Mutating an antibody Fv against a CSD domain-containing protein

The target was a CSD domain-containing protein from a marine sediment metagenome: MTELDNDRTGQILWFDPRKGIGFIGRDNGEKDLFVHWSNIDMDGFKTLKPGQIVSFDLGENHRGVQAVQVKIIKDVEDSEDEESKE

The starting Fv, numbered sequentially along its heavy (H:) and light (L:) chains, was: VH: QVQLQQSGPEVVKPGASVKMSCKASGYTLTIYEMHWVRQKPGQGLDWIGYILPAPSITDYDEKFKGKATLTSDTSTSTAYMELSSLRSEDTAVYYCARLSSSSEISIFLAYWGQGTLVTVSS VL: DIVMTQSPDSLAVSLGERVTMNCKSSQSLFFSNAGKNALAWYQQKPGQSPKLLIYWASTRASGVPDRFSGSGSGTDFTLTISSVQAEDVAVYYCQQLVDGDTFGGGTKLEIK

Co-folded model of the target and the binder:
Amino acid sequence: MTELDNDRTGQILWFDPRKGIGFIGRDNGEKDLFVHWSNIDMDGFKTLKPGQIVSFDLGENHRGVQAVQVKIIKDVEDSEDEESKE
Amino acid sequence: QVQLQQSGPEVVKPGASVKMSCKASGYTLTIYEMHWVRQKPGQGLDWIGYILPAPSITDYDEKFKGKATLTSDTSTSTAYMELSSLRSEDTAVYYCARLSSSSEISIFLAYWGQGTLVTVSS
Amino acid sequence: DIVMTQSPDSLAVSLGERVTMNCKSSQSLFFSNAGKNALAWYQQKPGQSPKLLIYWASTRASGVPDRFSGSGSGTDFTLTISSVQAEDVAVYYCQQLVDGDTFGGGTKLEIK
Repeated sequence: MTELDNDRTGQILWFDPRKGIGFIGRDNGEKDLFVHWSNIDMDGFKTLKPGQIVSFDLGENHRGVQAVQVKIIKDVEDSEDEESKE
Repeated sequence: QVQLQQSGPEVVKPGASVKMSCKASGYTLTIYEMHWVRQKPGQGLDWIGYILPAPSITDYDEKFKGKATLTSDTSTSTAYMELSSLRSEDTAVYYCARLSSSSEISIFLAYWGQGTLVTVSS
Repeated sequence: DIVMTQSPDSLAVSLGERVTMNCKSSQSLFFSNAGKNALAWYQQKPGQSPKLLIYWASTRASGVPDRFSGSGSGTDFTLTISSVQAEDVAVYYCQQLVDGDTFGGGTKLEIK
């Protein structure tokens, strides 16, 4: 359960799939962490959804700290819609 | 079953405002962007804007800024659009539409409501 | 703002003919975070809501017949119907999804 360090996990607060930017919320009042789509470790369309739980490393550049190597570790609960039956 | 049920037709006078609804069922409203599209009689589709209900992010096409206001009520799974200062050229069918839940196609409008006809006449 | 231009405005063909319609954007629709072009095609039959037909320029949506295909990249896109059927009578719209999600003006397909 604590296999992942809490310092390196968080929940997606929001993500704009067109601009490819969003923020990761961290427990207990830690600052929200910026994420850019280029730092999402996935195949295909690099996007996130509110409520997803992610793991990440901290990266730093001239603009400050951001999430890098972002991976989804828990998806949001399944939608009840019919499109998955296609 | 994803379903978008829009409110009934409106007949209003110039200068009035109208607030229409789009009730979502079969999914959690807060996860997906809800888009709004205008279609004037005999004309094409005009994208108005979208709302992502949590944390209530909106974006509008420039020509609808100040004209349309997008809101939602997550407790009733309902998205709303209010149109203000209506004129005769605002007579149109207004659609709500939702993105696909498929991760590969999540920016494309897969589900559409039946449309709400707004008629502006004196 | 990205302007979407469709051509022709309308066309009439015989059943079984091949139909090609075009969509041109004022800017590239290449979407870096997907590695694909953010363009969709919709079909709107008389009296109905639009229906998603093609996404990412060339991928058919679920349930769309094989006779529909999309192609193109950058700023120039094409929807092709290989053998037109009676139920294909509709207006077809392209839409860009890069910035502001604007639609083209539509191409109306009729049967002679």

All structures and effects described here were computed rather than measured, and real binding may differ.

Once H:S102→N and L:N33→M were introduced, the Fv was predicted to bind neither more nor less tightly than the starting design, which remained the reference. In CDR-L1, L:N33 had hydrogen-bonded to the backbone of target P17 and rested against W37 and F45. Methionine gave up that bond but added packing with F15, P17 and G20, plausibly an even trade. H:N102 only grazed target S84.

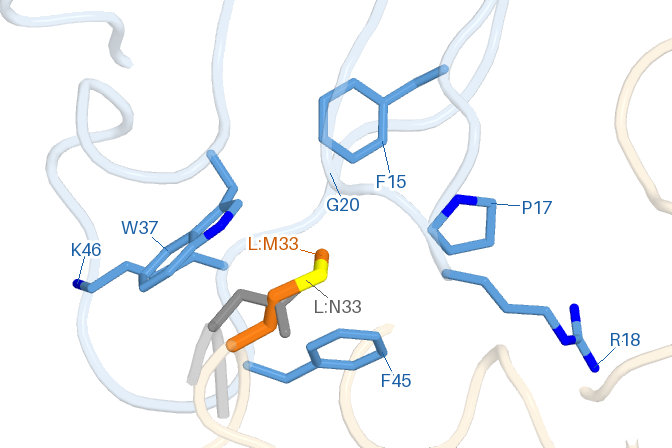
L:N33→M near target P17, W37 and F45, with the old side chain gray, the new one orange and target residues blue. Each close-up shows one of several predicted models, with close polar atoms joined by dashes; a bond that most other predictions lack is treated as absent in the text.

In the mutant carrying H:P55→Y and L:W56→L, the modelled interaction was preserved, and the reference stood. The CDR-H2 proline had lain against target W14, whereas tyrosine met L13 and H:L52 took up contact with W14. In CDR-L2, the smaller leucine lost the tryptophan's hold on target F45. Gains and losses may have offset each other.

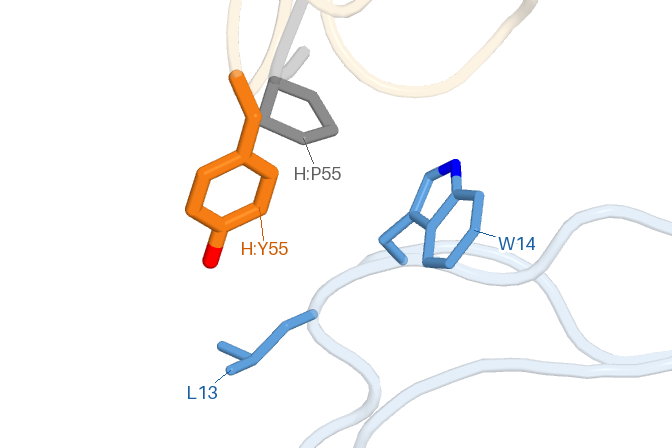
H:P55→Y with target L13 and W14.

The mutant with H:Y27→N and H:S101→N was a comparable predicted binder to the reference and was not retained. In CDR-H3, asparagine kept the backbone hydrogen bond to target K49 and exchanged the serine's bond to D81 for one to D78, so one acidic partner in the target's tail replaced another. H:Y27 had only brushed target S79, leaving little to lose.

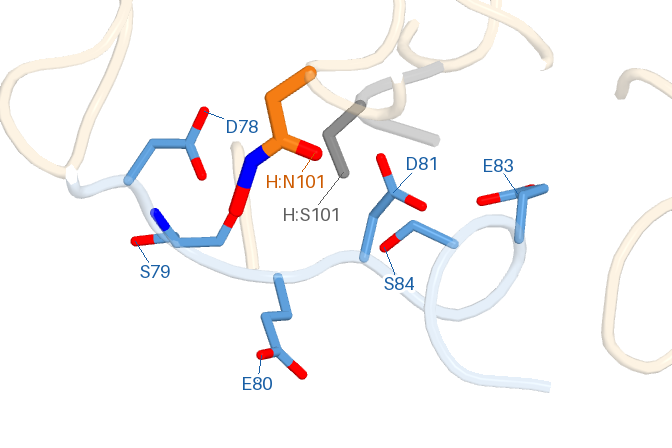
H:S101→N beside the target's tail, including D78 and D81.

H:Y50→F in CDR-H2, together with H:A110→V in CDR-H3, left predicted binding as it was, and neither was kept. The tyrosine had made only glancing contact with target D16 and R18, so its hydroxyl probably contributed little in this pose. Valine reached target E83, although a hydrocarbon side chain has little to offer a carboxylate.

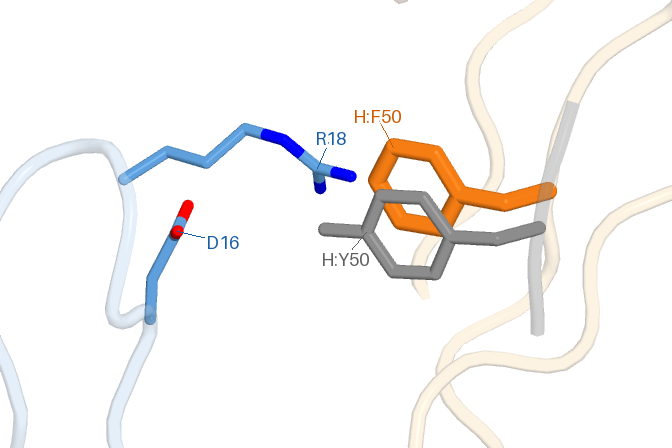
H:Y50→F with target D16 and R18.

The computed outcome of H:S101→K and L:V98→W was no appreciable change, so the reference stayed. Lysine formed a salt bridge with target D81 but lacked the serine's backbone bond to K49. The CDR-L3 tryptophan found no steady partner. Elsewhere, new packing with target P50 and V76 came with the loss of the L:D101 salt bridge to R18 and the L:S32 contact with W37, and these changes may have cancelled.

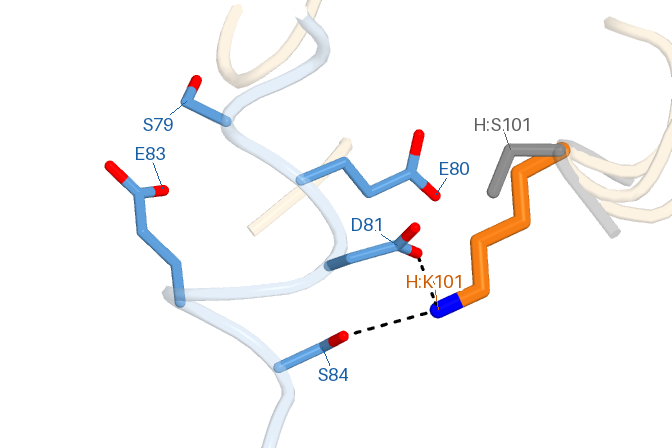
H:S101→K near target E80 and D81.

Once H:E33→D and L:N33→A were introduced, the Fv became a tighter predicted binder, and this mutant became the reference. Locally, both changes looked costly. The shorter CDR-H1 acid lost its salt bridge to target R18 and lay near the like-charged D16. Alanine lost the bond to P17, while keeping contact with W37 and F45 and the backbone pairing with K46.

The pose shifted, however: H:Y50 now hydrogen-bonded to target D16, H:D59 paired with K19, and H:I107 met R18. The smaller side chains may have let the Fv settle better around this loop, though neither mutation could be credited alone.

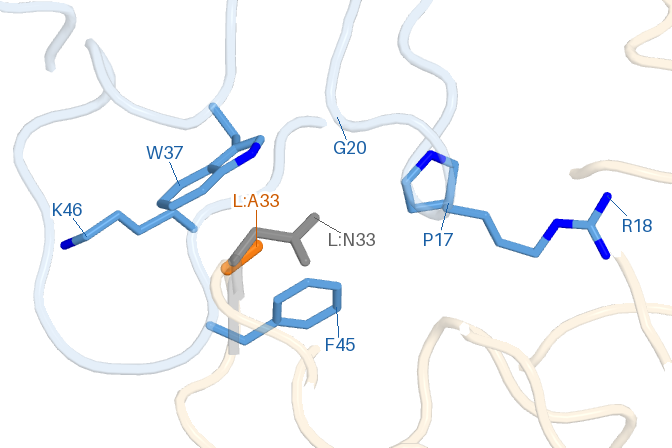
L:N33→A with target P17, W37, F45 and K46.

In the mutant with H:H35→Q and H:S100→R, the predicted interaction was greatly weakened, and both mutations were discarded. H:H35 had lightly touched target R18, and H:S100 had hydrogen-bonded to E83. The mutant could not be placed reliably, so its contacts offered no explanation. Arginine might seem suited to an acidic neighbor, but its bulk, or the loss of the histidine ring near R18, may have disturbed the site.

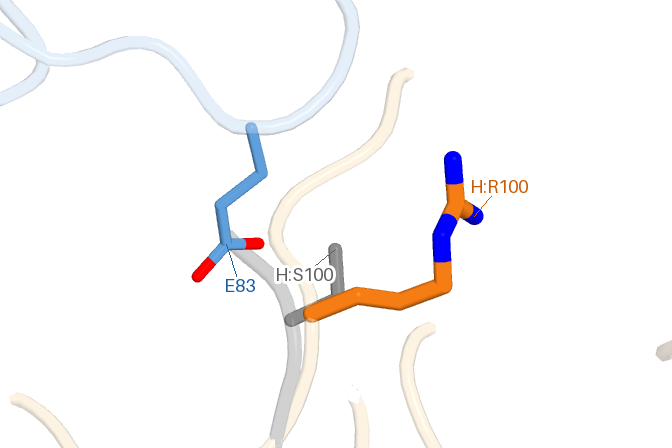
H:S100→R near target E83, with the mutant laid onto the reference pose.

The mutant with H:Y50→W and H:R98→D was a far weaker predicted binder than the reference, which was kept. No dependable binding mode emerged. H:Y50 had by now been lying against target D16 and R18 and donating a hydrogen bond to D16, a geometry that the larger indole might not reproduce. H:R98 had no steady target contact in the reference, but reversing its charge could have unsettled the base of CDR-H3.

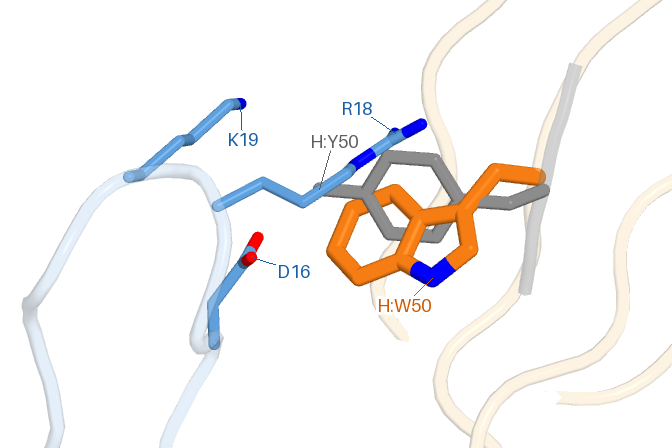
H:Y50→W near target D16, R18 and K19, with the mutant laid onto the reference pose.

The adjacent CDR-H3 mutations H:S106→Q and H:I107→Y sharply weakened modelled binding and were dropped. The isoleucine had nestled among target P17, R18 and F45, while the serine only skimmed F45. Both replacements were larger and may have crowded this junction of two target loops, but the mutant's pose was too uncertain to show it.

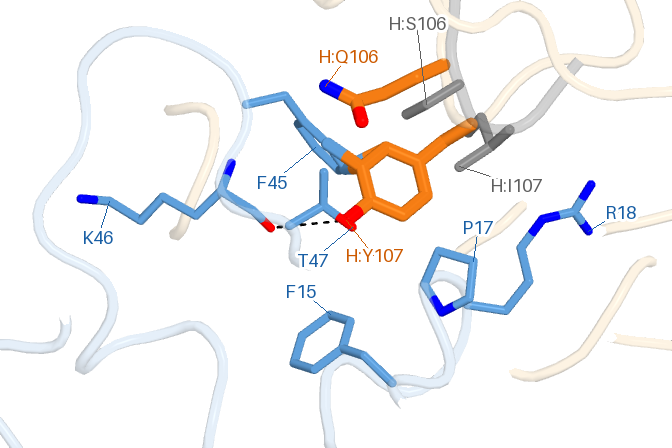
H:S106→Q and H:I107→Y near target P17, R18 and F45.

The predicted outcome of L:A34→R alone was a large loss, leaving the reference in place. The methyl group of this CDR-L1 alanine had sat against the ring of target F45, and with arginine no trustworthy pose was found. Either the length or the charge of the new side chain could have been responsible.

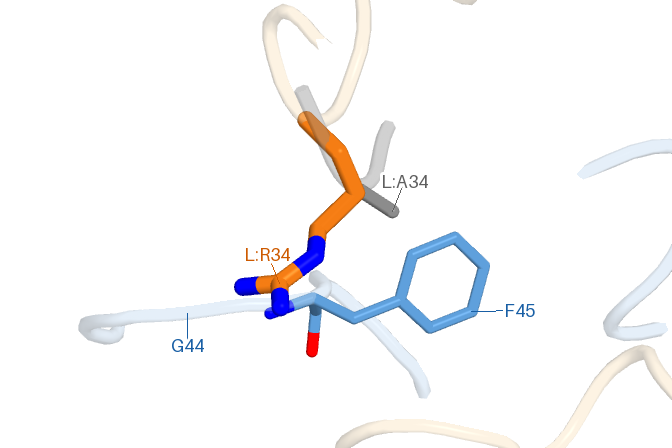
L:A34→R with target G44 and F45.

Once L:A34→L was introduced, the Fv became a much weaker predicted binder, again without a reliable pose, and the mutation was rejected. Leucine is uncharged and ordinarily a good partner for phenylalanine. Taken with the arginine result, this suggested that size was the limitation, with room for little more than a methyl group beside target F45.

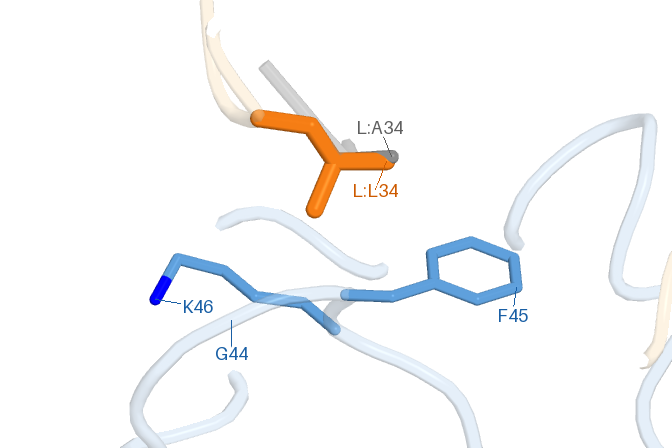
L:A34→L near target G44, F45 and K46, with the mutant laid onto the reference pose.

In the H:L99→P mutant, the modelled interaction was strengthened, and it became the new reference. Direct contacts did not explain this, since leucine had only grazed target P17 and proline only grazed R18. The pose shifted, though, and the unfavorable approach of H:D33 to target D16 disappeared. Proline restricts the backbone and may have held CDR-H3 in a shape that eased this repulsion.

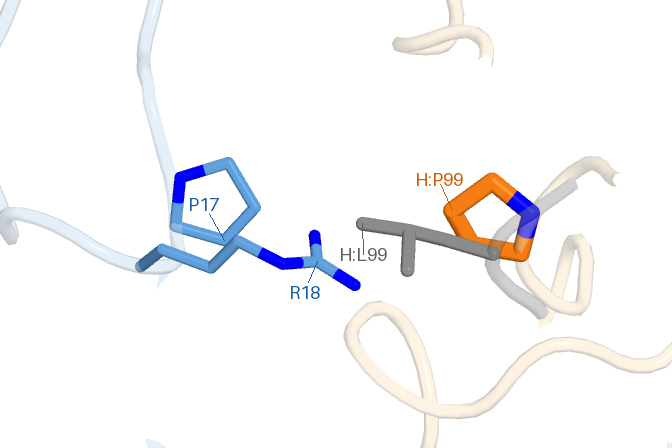
H:L99→P with target P17 and R18.

The mutant with H:Y27→P and H:S102→T was predicted to bind about as well as the reference and was set aside. Proline pressed against target E80, which the tyrosine had merely brushed. Threonine made a backbone hydrogen bond to D78, where serine had lacked a steady partner. The highly charged tail is probably mobile, which could explain why added contacts there brought no evident benefit.

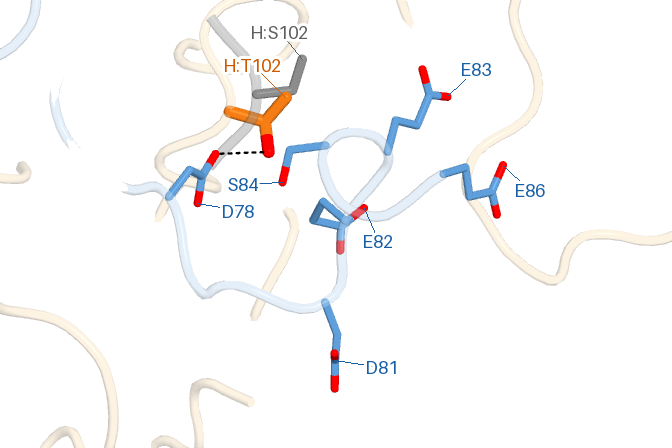
H:S102→T beside the target's tail, including D78.

H:I31→R in CDR-H1, with H:S56→G in CDR-H2, strengthened predicted binding, and both entered the reference. Isoleucine had scarcely reached target K49 and P50. The longer arginine lay along K49 and V76 and hydrogen-bonded to the backbone of P50, while L:F31 gained contact with R18. Arginine suits such a site because its aliphatic stem can pack while its tip donates to a carbonyl. It was the likelier contributor, as position H:56 had no steady target contact, but an effect of glycine on loop shape could not be excluded.

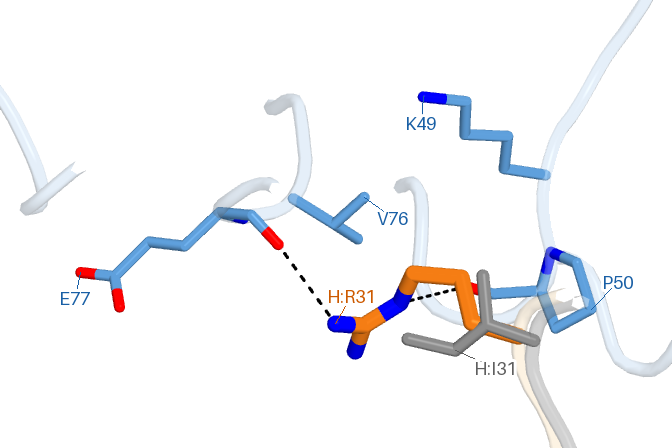
H:I31→R with target K49, P50 and V76.

The computed outcome of L:F31→L and L:D101→W was a large loss, and neither was carried forward. The CDR-L1 phenylalanine had spanned target R18 and F45, whereas leucine kept only a faint contact with F45. In CDR-L3, tryptophan still touched R18 but could not replace the aspartate's salt bridge. The bonds from H:R31 to target P50 and from H:Y32 to K49 also vanished. The salt bridge had been lost earlier without net cost, so the combined disruption probably mattered more than that pairing alone.

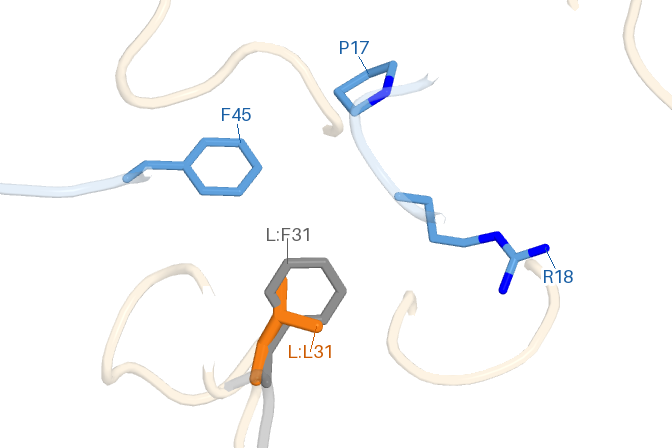
L:F31→L with target P17, R18 and F45.

Once H:E104→D and L:S32→A were introduced, the Fv was expected to bind about as tightly as before, and the reference was unchanged. The shorter CDR-H3 acid no longer hydrogen-bonded to the backbone of target F45, while alanine rested against W37 just as serine had. Neither that bond nor the serine hydroxyl appeared essential.

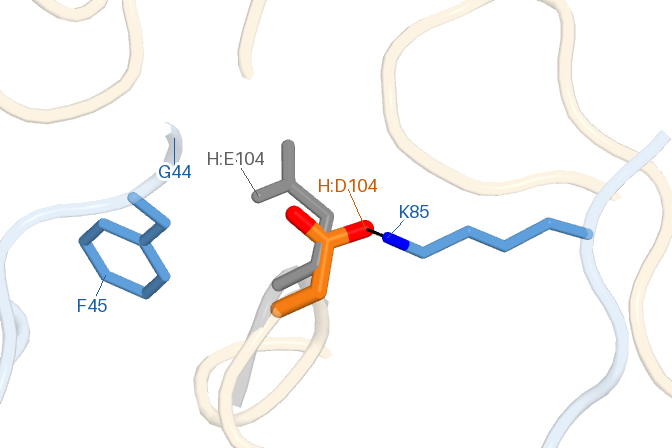
H:E104→D near target G44 and F45.

The best design therefore carried H:I31→R, H:E33→D, H:S56→G, H:L99→P and L:N33→A. It was predicted to bind far better than the starting Fv, with a confidently modelled interface in which H:D33 now formed a salt bridge with target R18.

Its sequence was: VH: QVQLQQSGPEVVKPGASVKMSCKASGYTLTRYDMHWVRQKPGQGLDWIGYILPAPGITDYDEKFKGKATLTSDTSTSTAYMELSSLRSEDTAVYYCARPSSSSEISIFLAYWGQGTLVTVSS VL: DIVMTQSPDSLAVSLGERVTMNCKSSQSLFFSAAGKNALAWYQQKPGQSPKLLIYWASTRASGVPDRFSGSGSGTDFTLTISSVQAEDVAVYYCQQLVDGDTFGGGTKLEIK

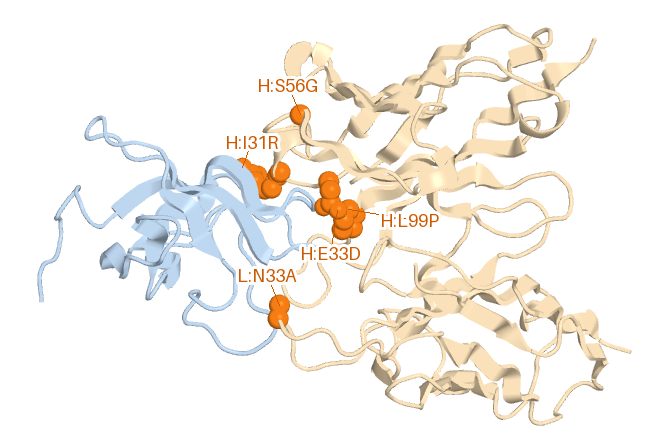
The whole final complex, with the target pale blue, the Fv pale orange and side chains that differ from the start as orange spheres.

Overall, the predictions favored a binder that enclosed target R18 and fitted closely around F45. R18 was met by acids at H:33 and L:101, a hydrogen-bonding histidine at H:35 and an aromatic ring at L:31. On either side of it, H:Y50 offered a hydroxyl to D16 and H:D59 a carboxylate to K19. The F45 and W37 surface suited small residues at L:32 to L:34, above all alanine at L:34, although L:33 tolerated methionine. H:I107 supplied a compact hydrophobe between P17 and F45. At the edges, W14 took nonpolar CDR-H2 side chains, and the K49, P50 and V76 patch suited a long hydrogen-bond donor at H:31. Proline at H:99 was favored, apparently for its effect on shape.

The predictions argued against enlarging L:34. They also disfavored, on the evidence of paired mutations only, replacing H:H35, H:Y50, H:I107, L:F31 or L:D101 in the ways that disrupted the region around R18. New contacts with the acidic tail brought no clear predicted gain.